The target is a nickel transport protein from Ferrimonas, possibly a single domain of it.

Target sequence: MITLKRFTVLASLALFSASALAHFPIMECWQSNDKVQCQAGWTDGGPAQNYPVTLYDYDDNQLAEQMTDAKSMVQFDKPDSDYYLLYDPSHETTIEVDGADVMLR

Starting nanobody (VHH), numbered sequentially along the chain: QVQLVESGGGLVQAGGTLKLSCAASGSDVILHILAWYRQAPGKQRELVASIFVGISIDYADSVKGRFTISKDNAENTLYLRMNSLKPEDTAVYYCKAVSIEGGRNVYYWGQGTQVTVSS

The two are predicted to dock like this:
Amino acid sequence: MITLKRFTVLASLALFSASALAHFPIMECWQSNDKVQCQAGWTDGGPAQNYPVTLYDYDDNQLAEQMTDAKSMVQFDKPDSDYYLLYDPSHETTIEVDGADVMLR
Amino acid sequence: QVQLVESGGGLVQAGGTLKLSCAASGSDVILHILAWYRQAPGKQRELVASIFVGISIDYADSVKGRFTISKDNAENTLYLRMNSLKPEDTAVYYCKAVSIEGGRNVYYWGQGTQVTVSS
């Protein structure tokens, strides 16, 4: 009697641990007027607050760097040149967003 | 590879309602960002609404309070409910999905569905 109840509880705890998604950085950006605004996050659905996002030209010159805010967002002045954005929150896994993929908001 | 197919567009009078659907099919890729864009004649394609799965839902200012984005995980379908339609909403509406593959965004686009709002 008692041993069957304990076994049932342990089986329930084992099922809880199987649901993790991969934990990689994710970011998307949009243009609004003369600004580029980005939303950062993680593939497992977590927010990405206070991480650096860096704006580069195609010669890999750093044009700007901003920290993501409490809403996991960051904003830049849109450069006149071709550009890309780099989001590297862990120094192990990065996401690049090419300016050619940035759509209007 | 993922295929996106929009449906539900059409001709409607100002003040009317439409519901757009975007059915996703193909490989077992996880889609992390789902969005609706629109393109009016002579204009650039622009964001209408987006879902950052598990993080946020966002709307263009011009559609806030009138449009609602949602998804049905069981049917693998993205929706856009469009209320109080205006002639300015006339456009081809596109579904977009984003996955992460090899540390990079991979973009999938539908072919679009026409929405025409007459006064």

Nothing here is measured in a laboratory: all structures are computed, and each effect is judged from a prediction of the interface.

The first mutant carries D58Q in CDR2 of the binder, where the aspartate forms a salt bridge with target R105. If D58Q is introduced, the predicted verdict for binding is no change, and the starting design remains the parent sequence. The glutamine lies against target W30 and hydrogen-bonds to Q39 and R105, which probably compensates for the lost charge pair.

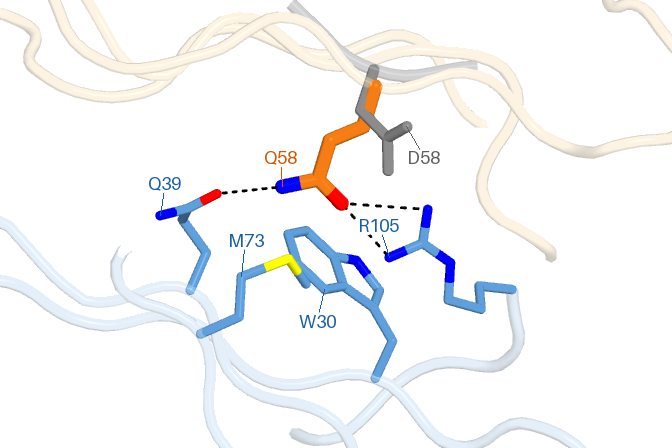
D58Q near target W30, Q39 and R105, with the old side chain in gray, the new one in orange and target residues in blue. The close-ups each come from a single predicted structure, whose polar contacts are dashed; a bond that most other predictions lack is treated as absent in the text.

The replacement F52Y adds a hydroxyl to a CDR2 phenylalanine that rests on target I26, M27, E28 and Q39. It makes the binder bind the target far worse in the prediction and is discarded. The model finds no reliable placement for this mutant, so its contacts cannot be read. The site may accommodate a plain ring but not an added polar group.

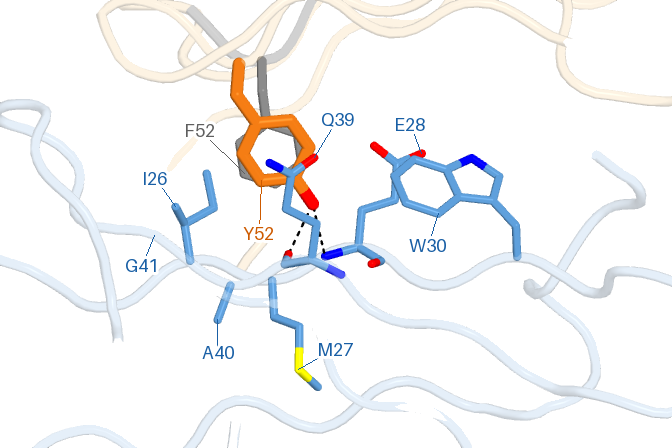
F52Y beside target I26, M27, E28 and Q39.

In CDR3, I100Y replaces an isoleucine that contacts target I26 and T43. The effect on predicted binding is positive, and this mutant becomes the parent sequence. The tyrosine keeps T43 and reaches target F24 and I95 in place of I26, while binder H32 gains a hydrogen bond to the backbone of target T43. The longer side chain appears to span a largely nonpolar patch that isoleucine covers only in part.

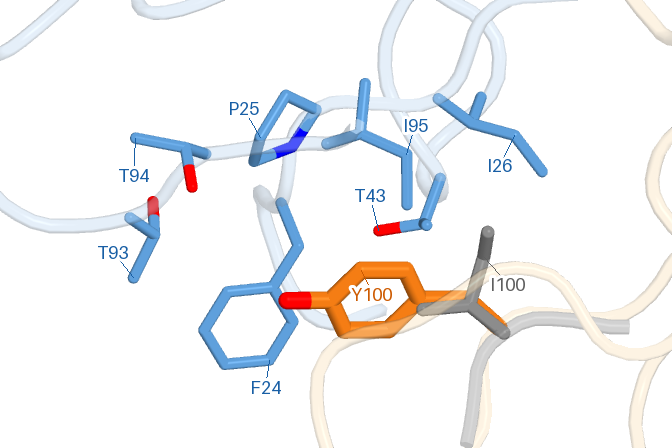
I100Y among target F24, I26, T43 and I95.

H32S shortens that CDR1 histidine, which lies against target I26 and T43 in addition to making the backbone hydrogen bond. With the serine introduced, the computed verdict is impairment, and H32 stays. Serine retains only I26, and framework residue Y37 loses its hydrogen bonds to target E28 and W30. Binder Y100 and G103 gain contacts, but these apparently do not offset the poorer fit of a small side chain.

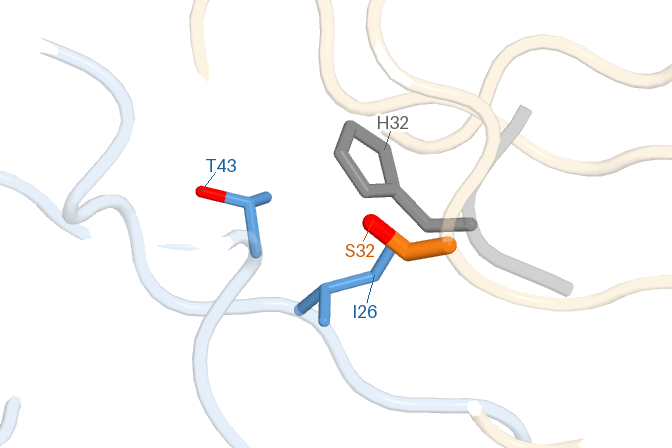
H32S next to target I26 and T43.

F52K puts a flexible, positively charged side chain in place of the CDR2 ring, which in the current parent sequence covers target I26, Q39, A40 and G41. The binder is predicted to bind far worse, and the replacement is dropped. No dependable complex emerges. Together with the tyrosine result, this suggests that these target strands call for a flat, wholly nonpolar partner.

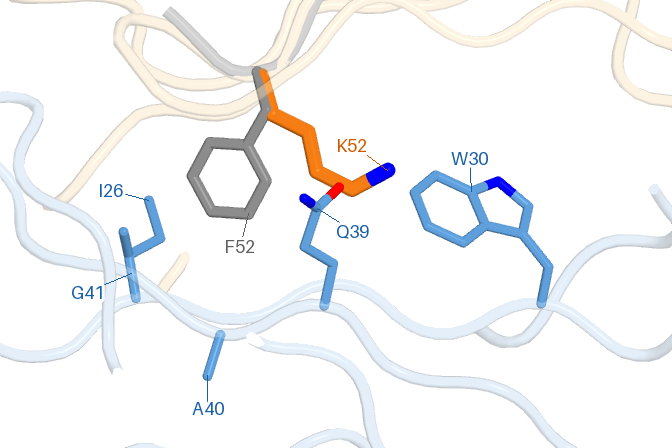
F52K, superimposed on the pose of the parent sequence, with target I26, Q39, A40 and G41.

H32L exchanges the CDR1 histidine, with its contacts to target I26 and T43 and its hydrogen bond to the T43 backbone, for an aliphatic residue of similar size. The modelled effect on binding is strongly negative, so histidine is retained. Leucine touches both target residues but cannot form the hydrogen bond, and binder I55 loses contact with target G45. The flat, polar ring may matter more than bulk alone, although the contacts do not explain why leucine fares worse than serine.

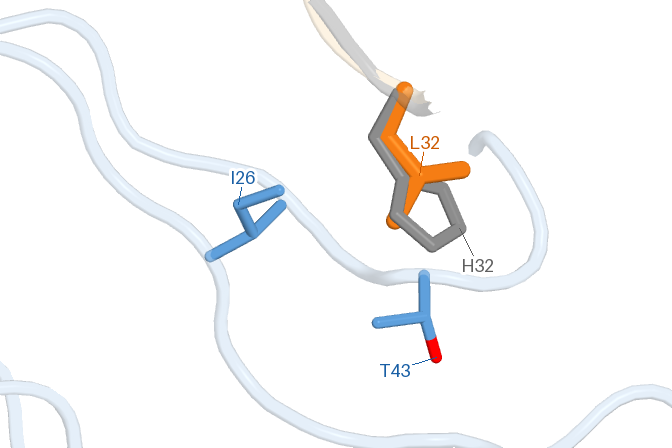
H32L next to target I26 and T43.

V53W enlarges a CDR2 valine that only grazes target G45. If the tryptophan is introduced, the expected verdict is impairment, and the parent sequence is unchanged. The indole settles against target D44 and G45, while binder I55 loses its own contact with G45. The large ring probably crowds this loop and displaces its neighbor.

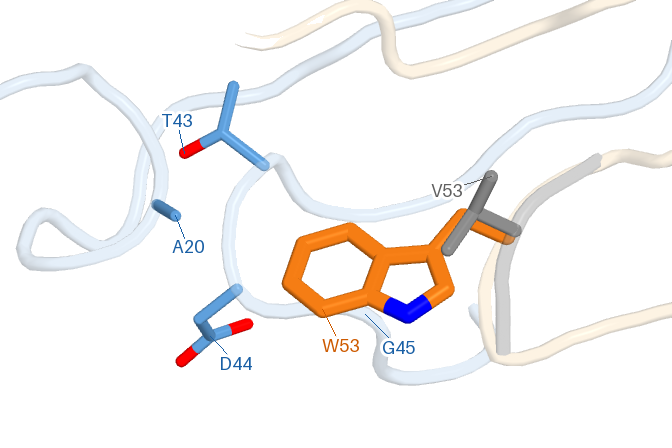
V53W beside target T43, D44 and G45.

V53N gives the same valine, at the margin of target G45, a polar substitute of about its own size. The binder is predicted to bind no differently, and valine stays. Asparagine is just as distant from G45. Binder E46 gains a contact with target L104 and binder Y59 a backbone hydrogen bond to target R105, without evident benefit. Position 53 seems more sensitive to size than to polarity.

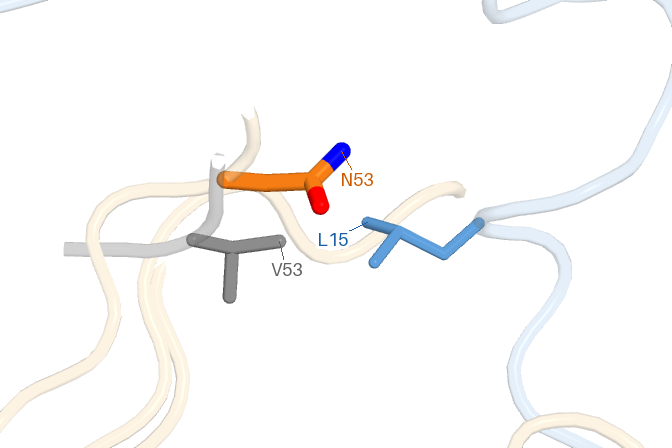
V53N, shown with target L15.

R104Y replaces a CDR3 arginine that makes only a glancing contact with target I95. Its effect on computed binding is neutral, and it is not carried forward. The tyrosine also stays at the fringe of I95, so the position is probably too peripheral for either the charge or the ring to count.

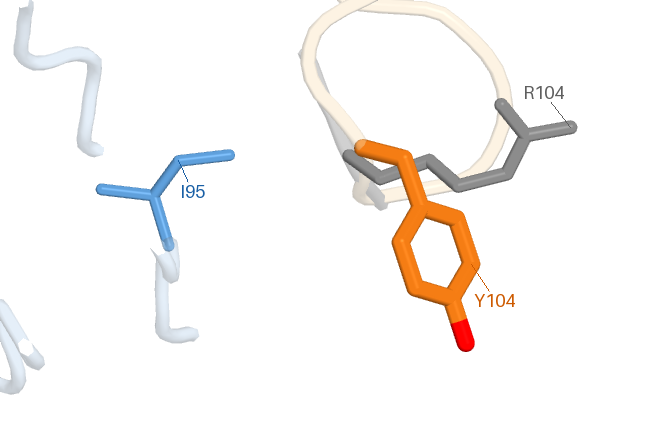
R104Y near target I95.

Y100T puts a short, branched residue in place of the CDR3 tyrosine that lies on target F24, T43 and I95. On introducing it, the predicted verdict is impairment, and tyrosine is kept. Threonine only skims target I26 and I95, and binder H32 loses its hydrogen bond to the target T43 backbone. Like the original isoleucine, threonine seems too short to reach across the patch.

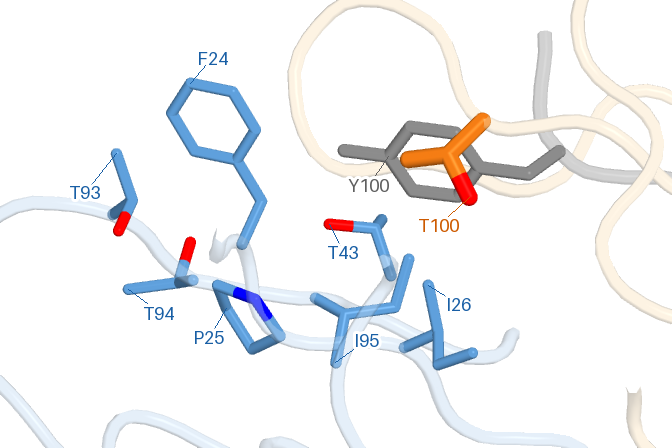
Y100T among target F24, I26, T43 and I95.

Y100W offers target F24, T43 and I95 a larger ring than that of the tyrosine now contacting them. In the model the binder binds no differently, and the parent sequence stands. Tryptophan keeps F24 and T43, gives up I95 and hydrogen-bonds to the backbone of target P25. The site appears to have room for the extra bulk, with one contact traded for another.

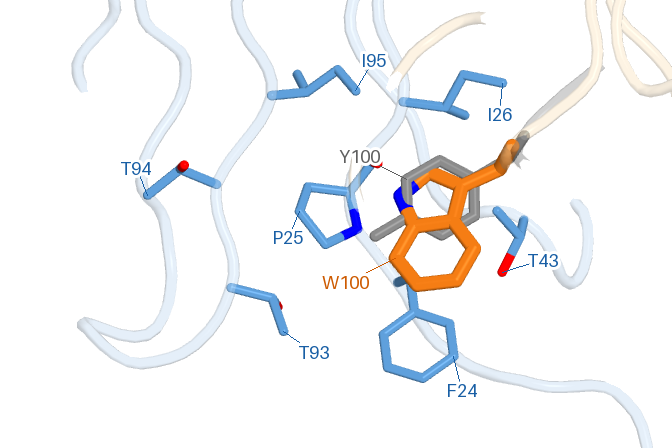
Y100W among target F24, P25, T43 and I95.

I55T makes a CDR2 residue smaller and more polar where it sits against the target loop of G45, G46 and P47. The effect on predicted binding is positive, and the mutant carrying both I100Y and I55T becomes the parent sequence. Threonine touches only G45, but binder V53 now rests on G45 as well, and binder Y59 gains a backbone hydrogen bond to target R105. Less bulk may let CDR2 sit closer to the glycine loop. The hydrogen bond is unlikely to be the whole cause, since it also appears with V53N.

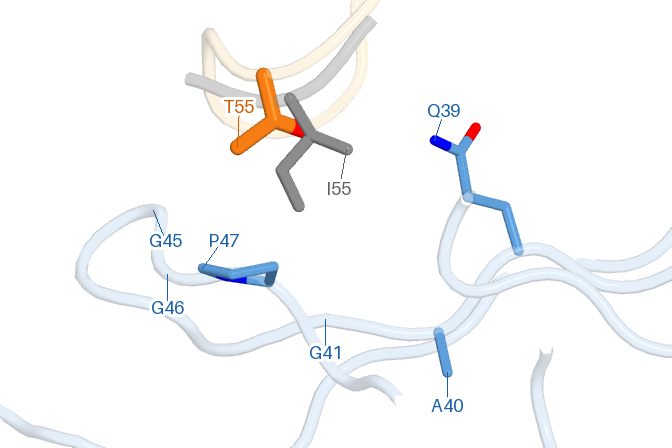
I55T beside target G45, G46 and P47.

Y100Q replaces the CDR3 ring on target F24, T43 and I95 with a long, polar side chain. If it is introduced, the computed verdict is no change, and Y100 remains. Glutamine loses those contacts but, like tryptophan, hydrogen-bonds to the backbone of target P25, and binder V53 picks up target I26. An aromatic ring is thus apparently dispensable. The residues that fare best here all extend far enough to reach either target F24 or the P25 backbone.

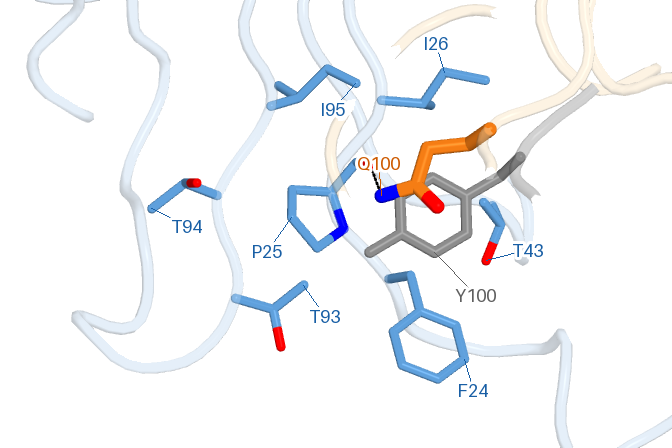
Y100Q among target F24, P25, T43 and I95.

Y59H alters a CDR2 residue whose link to the target is a backbone hydrogen bond to R105. The mutant is expected to bind no differently and is not adopted. Histidine preserves the bond, presumably because a main-chain interaction depends little on the attached side chain.

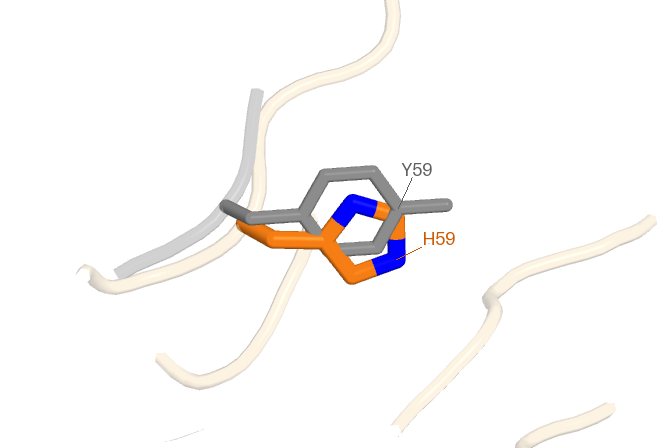
Y59H, with no target residue close enough to be drawn.

In CDR3, N105V removes an amide that hydrogen-bonds to the backbone of target M27 and lies against I95. The modelled effect on binding is negative, so asparagine stays. Valine keeps the I95 contact but has no polar group to offer M27, and framework R45 loses contact with target M103. The missing bond to the target strand is the likely cost.

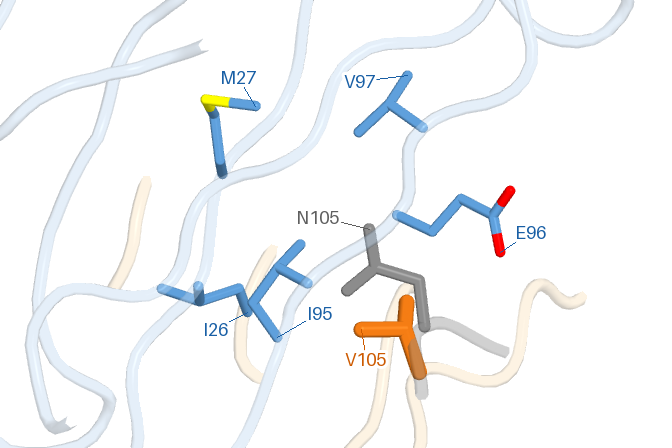
N105V beside target I26, M27 and I95.

Y107H substitutes a smaller ring for the CDR3 tyrosine that rests on target D101. With histidine introduced, the predicted verdict is no change, and the parent sequence is retained. H107 makes no persistent contact with the target. However, binder Y100 gains target P25 and T93, and binder N105 hydrogen-bonds to the backbone of target P25. Either the D101 contact contributes little or these adjustments make up for it.

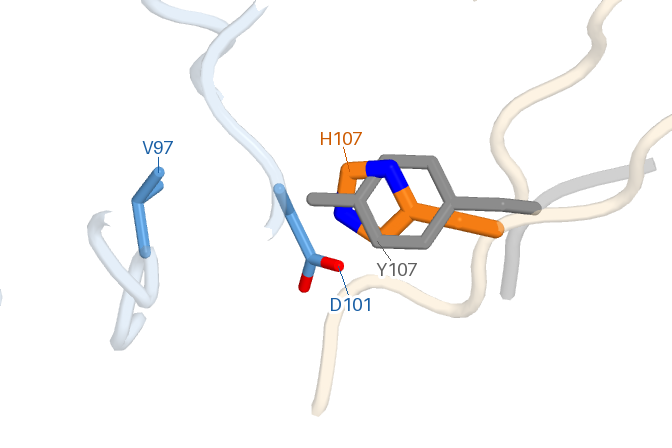
Y107H near target V97 and D101.

F52Y is now made in the parent sequence carrying Y100 and T55, where the phenylalanine covers target I26, Q39, A40 and G41. It makes the binder bind far worse in the prediction and is rejected again. This time a pose is available, in which the tyrosine hydrogen-bonds to the backbone of target Q39, A40 and G41 but keeps a packing contact only with Q39. Binder S56 and Y59 lose their hydrogen bonds to target Q39 and R105, respectively. Accommodating the hydroxyl seems to pull the ring and CDR2 out of position, a cost that the new bonds do not repay.

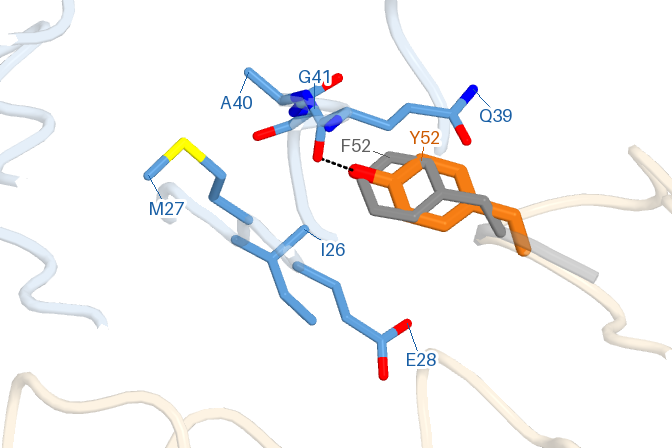
F52Y against target I26, Q39, A40 and G41.

N105Q lengthens by one methylene the CDR3 amide that bonds to the backbone of target M27 and touches I95. The effect on predicted binding is positive, and the replacement is kept. Glutamine preserves both interactions and adds a contact with target I26, while binder F52 gains target E28. The longer chain probably supplies nonpolar contact without giving up the hydrogen bond that valine lacks. The gain comes even though binder H32 and Y37 lose their hydrogen bonds to target T43 and E28, so the T43 bond alone is unlikely to explain the preference for histidine at 32.

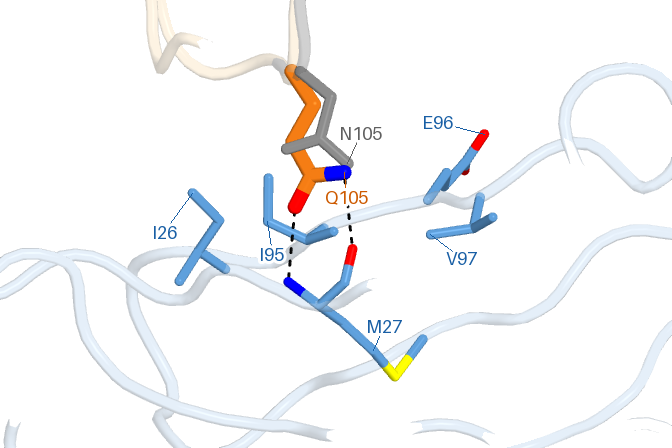
N105Q beside target I26, M27 and I95.

The best design overall combines I100Y, I55T and N105Q. It is predicted to bind far better than the starting nanobody, and its interface is modelled with confidence.

Final sequence: QVQLVESGGGLVQAGGTLKLSCAASGSDVILHILAWYRQAPGKQRELVASIFVGTSIDYADSVKGRFTISKDNAENTLYLRMNSLKPEDTAVYYCKAVSYEGGRQVYYWGQGTQVTVSS

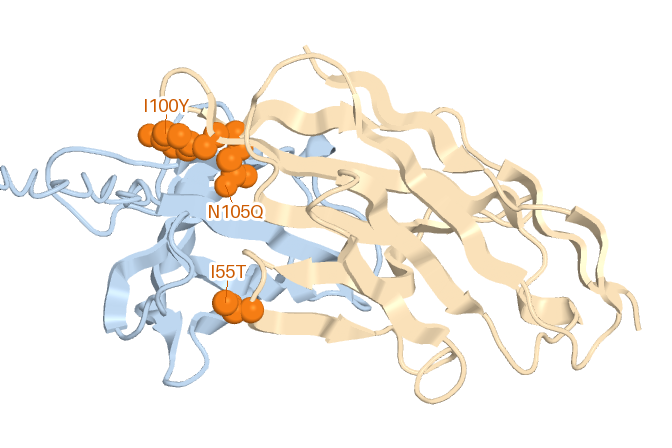
The final complex, with the target in pale blue, the binder in pale orange and the side chains that differ from the start as orange spheres.

For this target, the predictions favor phenylalanine at binder position 52, against the strands bearing target M27, E28 and Q39 to G41, and histidine at 32, over target I26 and T43. Position 100 does best with a long side chain directed toward target F24 and P25, with tyrosine, tryptophan and glutamine performing comparably. At 105, the preferred residue is glutamine, which bonds to the target M27 backbone while lying against I26 and I95. Beside target G45, modest size is favored, with threonine at 55 and valine or asparagine at 53.

Binder Y37, Q44, E46, L47 and W109 form a framework surface against target W30 and M103 to R105, and binder K96 pairs with target E28. These contacts are present in both the starting and final models, but no replacement tests them. Binder positions 58, 59, 104 and 107 each tolerate the one replacement tried. The predictions argue against tyrosine or lysine at 52, serine or leucine at 32, tryptophan at 53, short branched residues at 100 and valine at 105.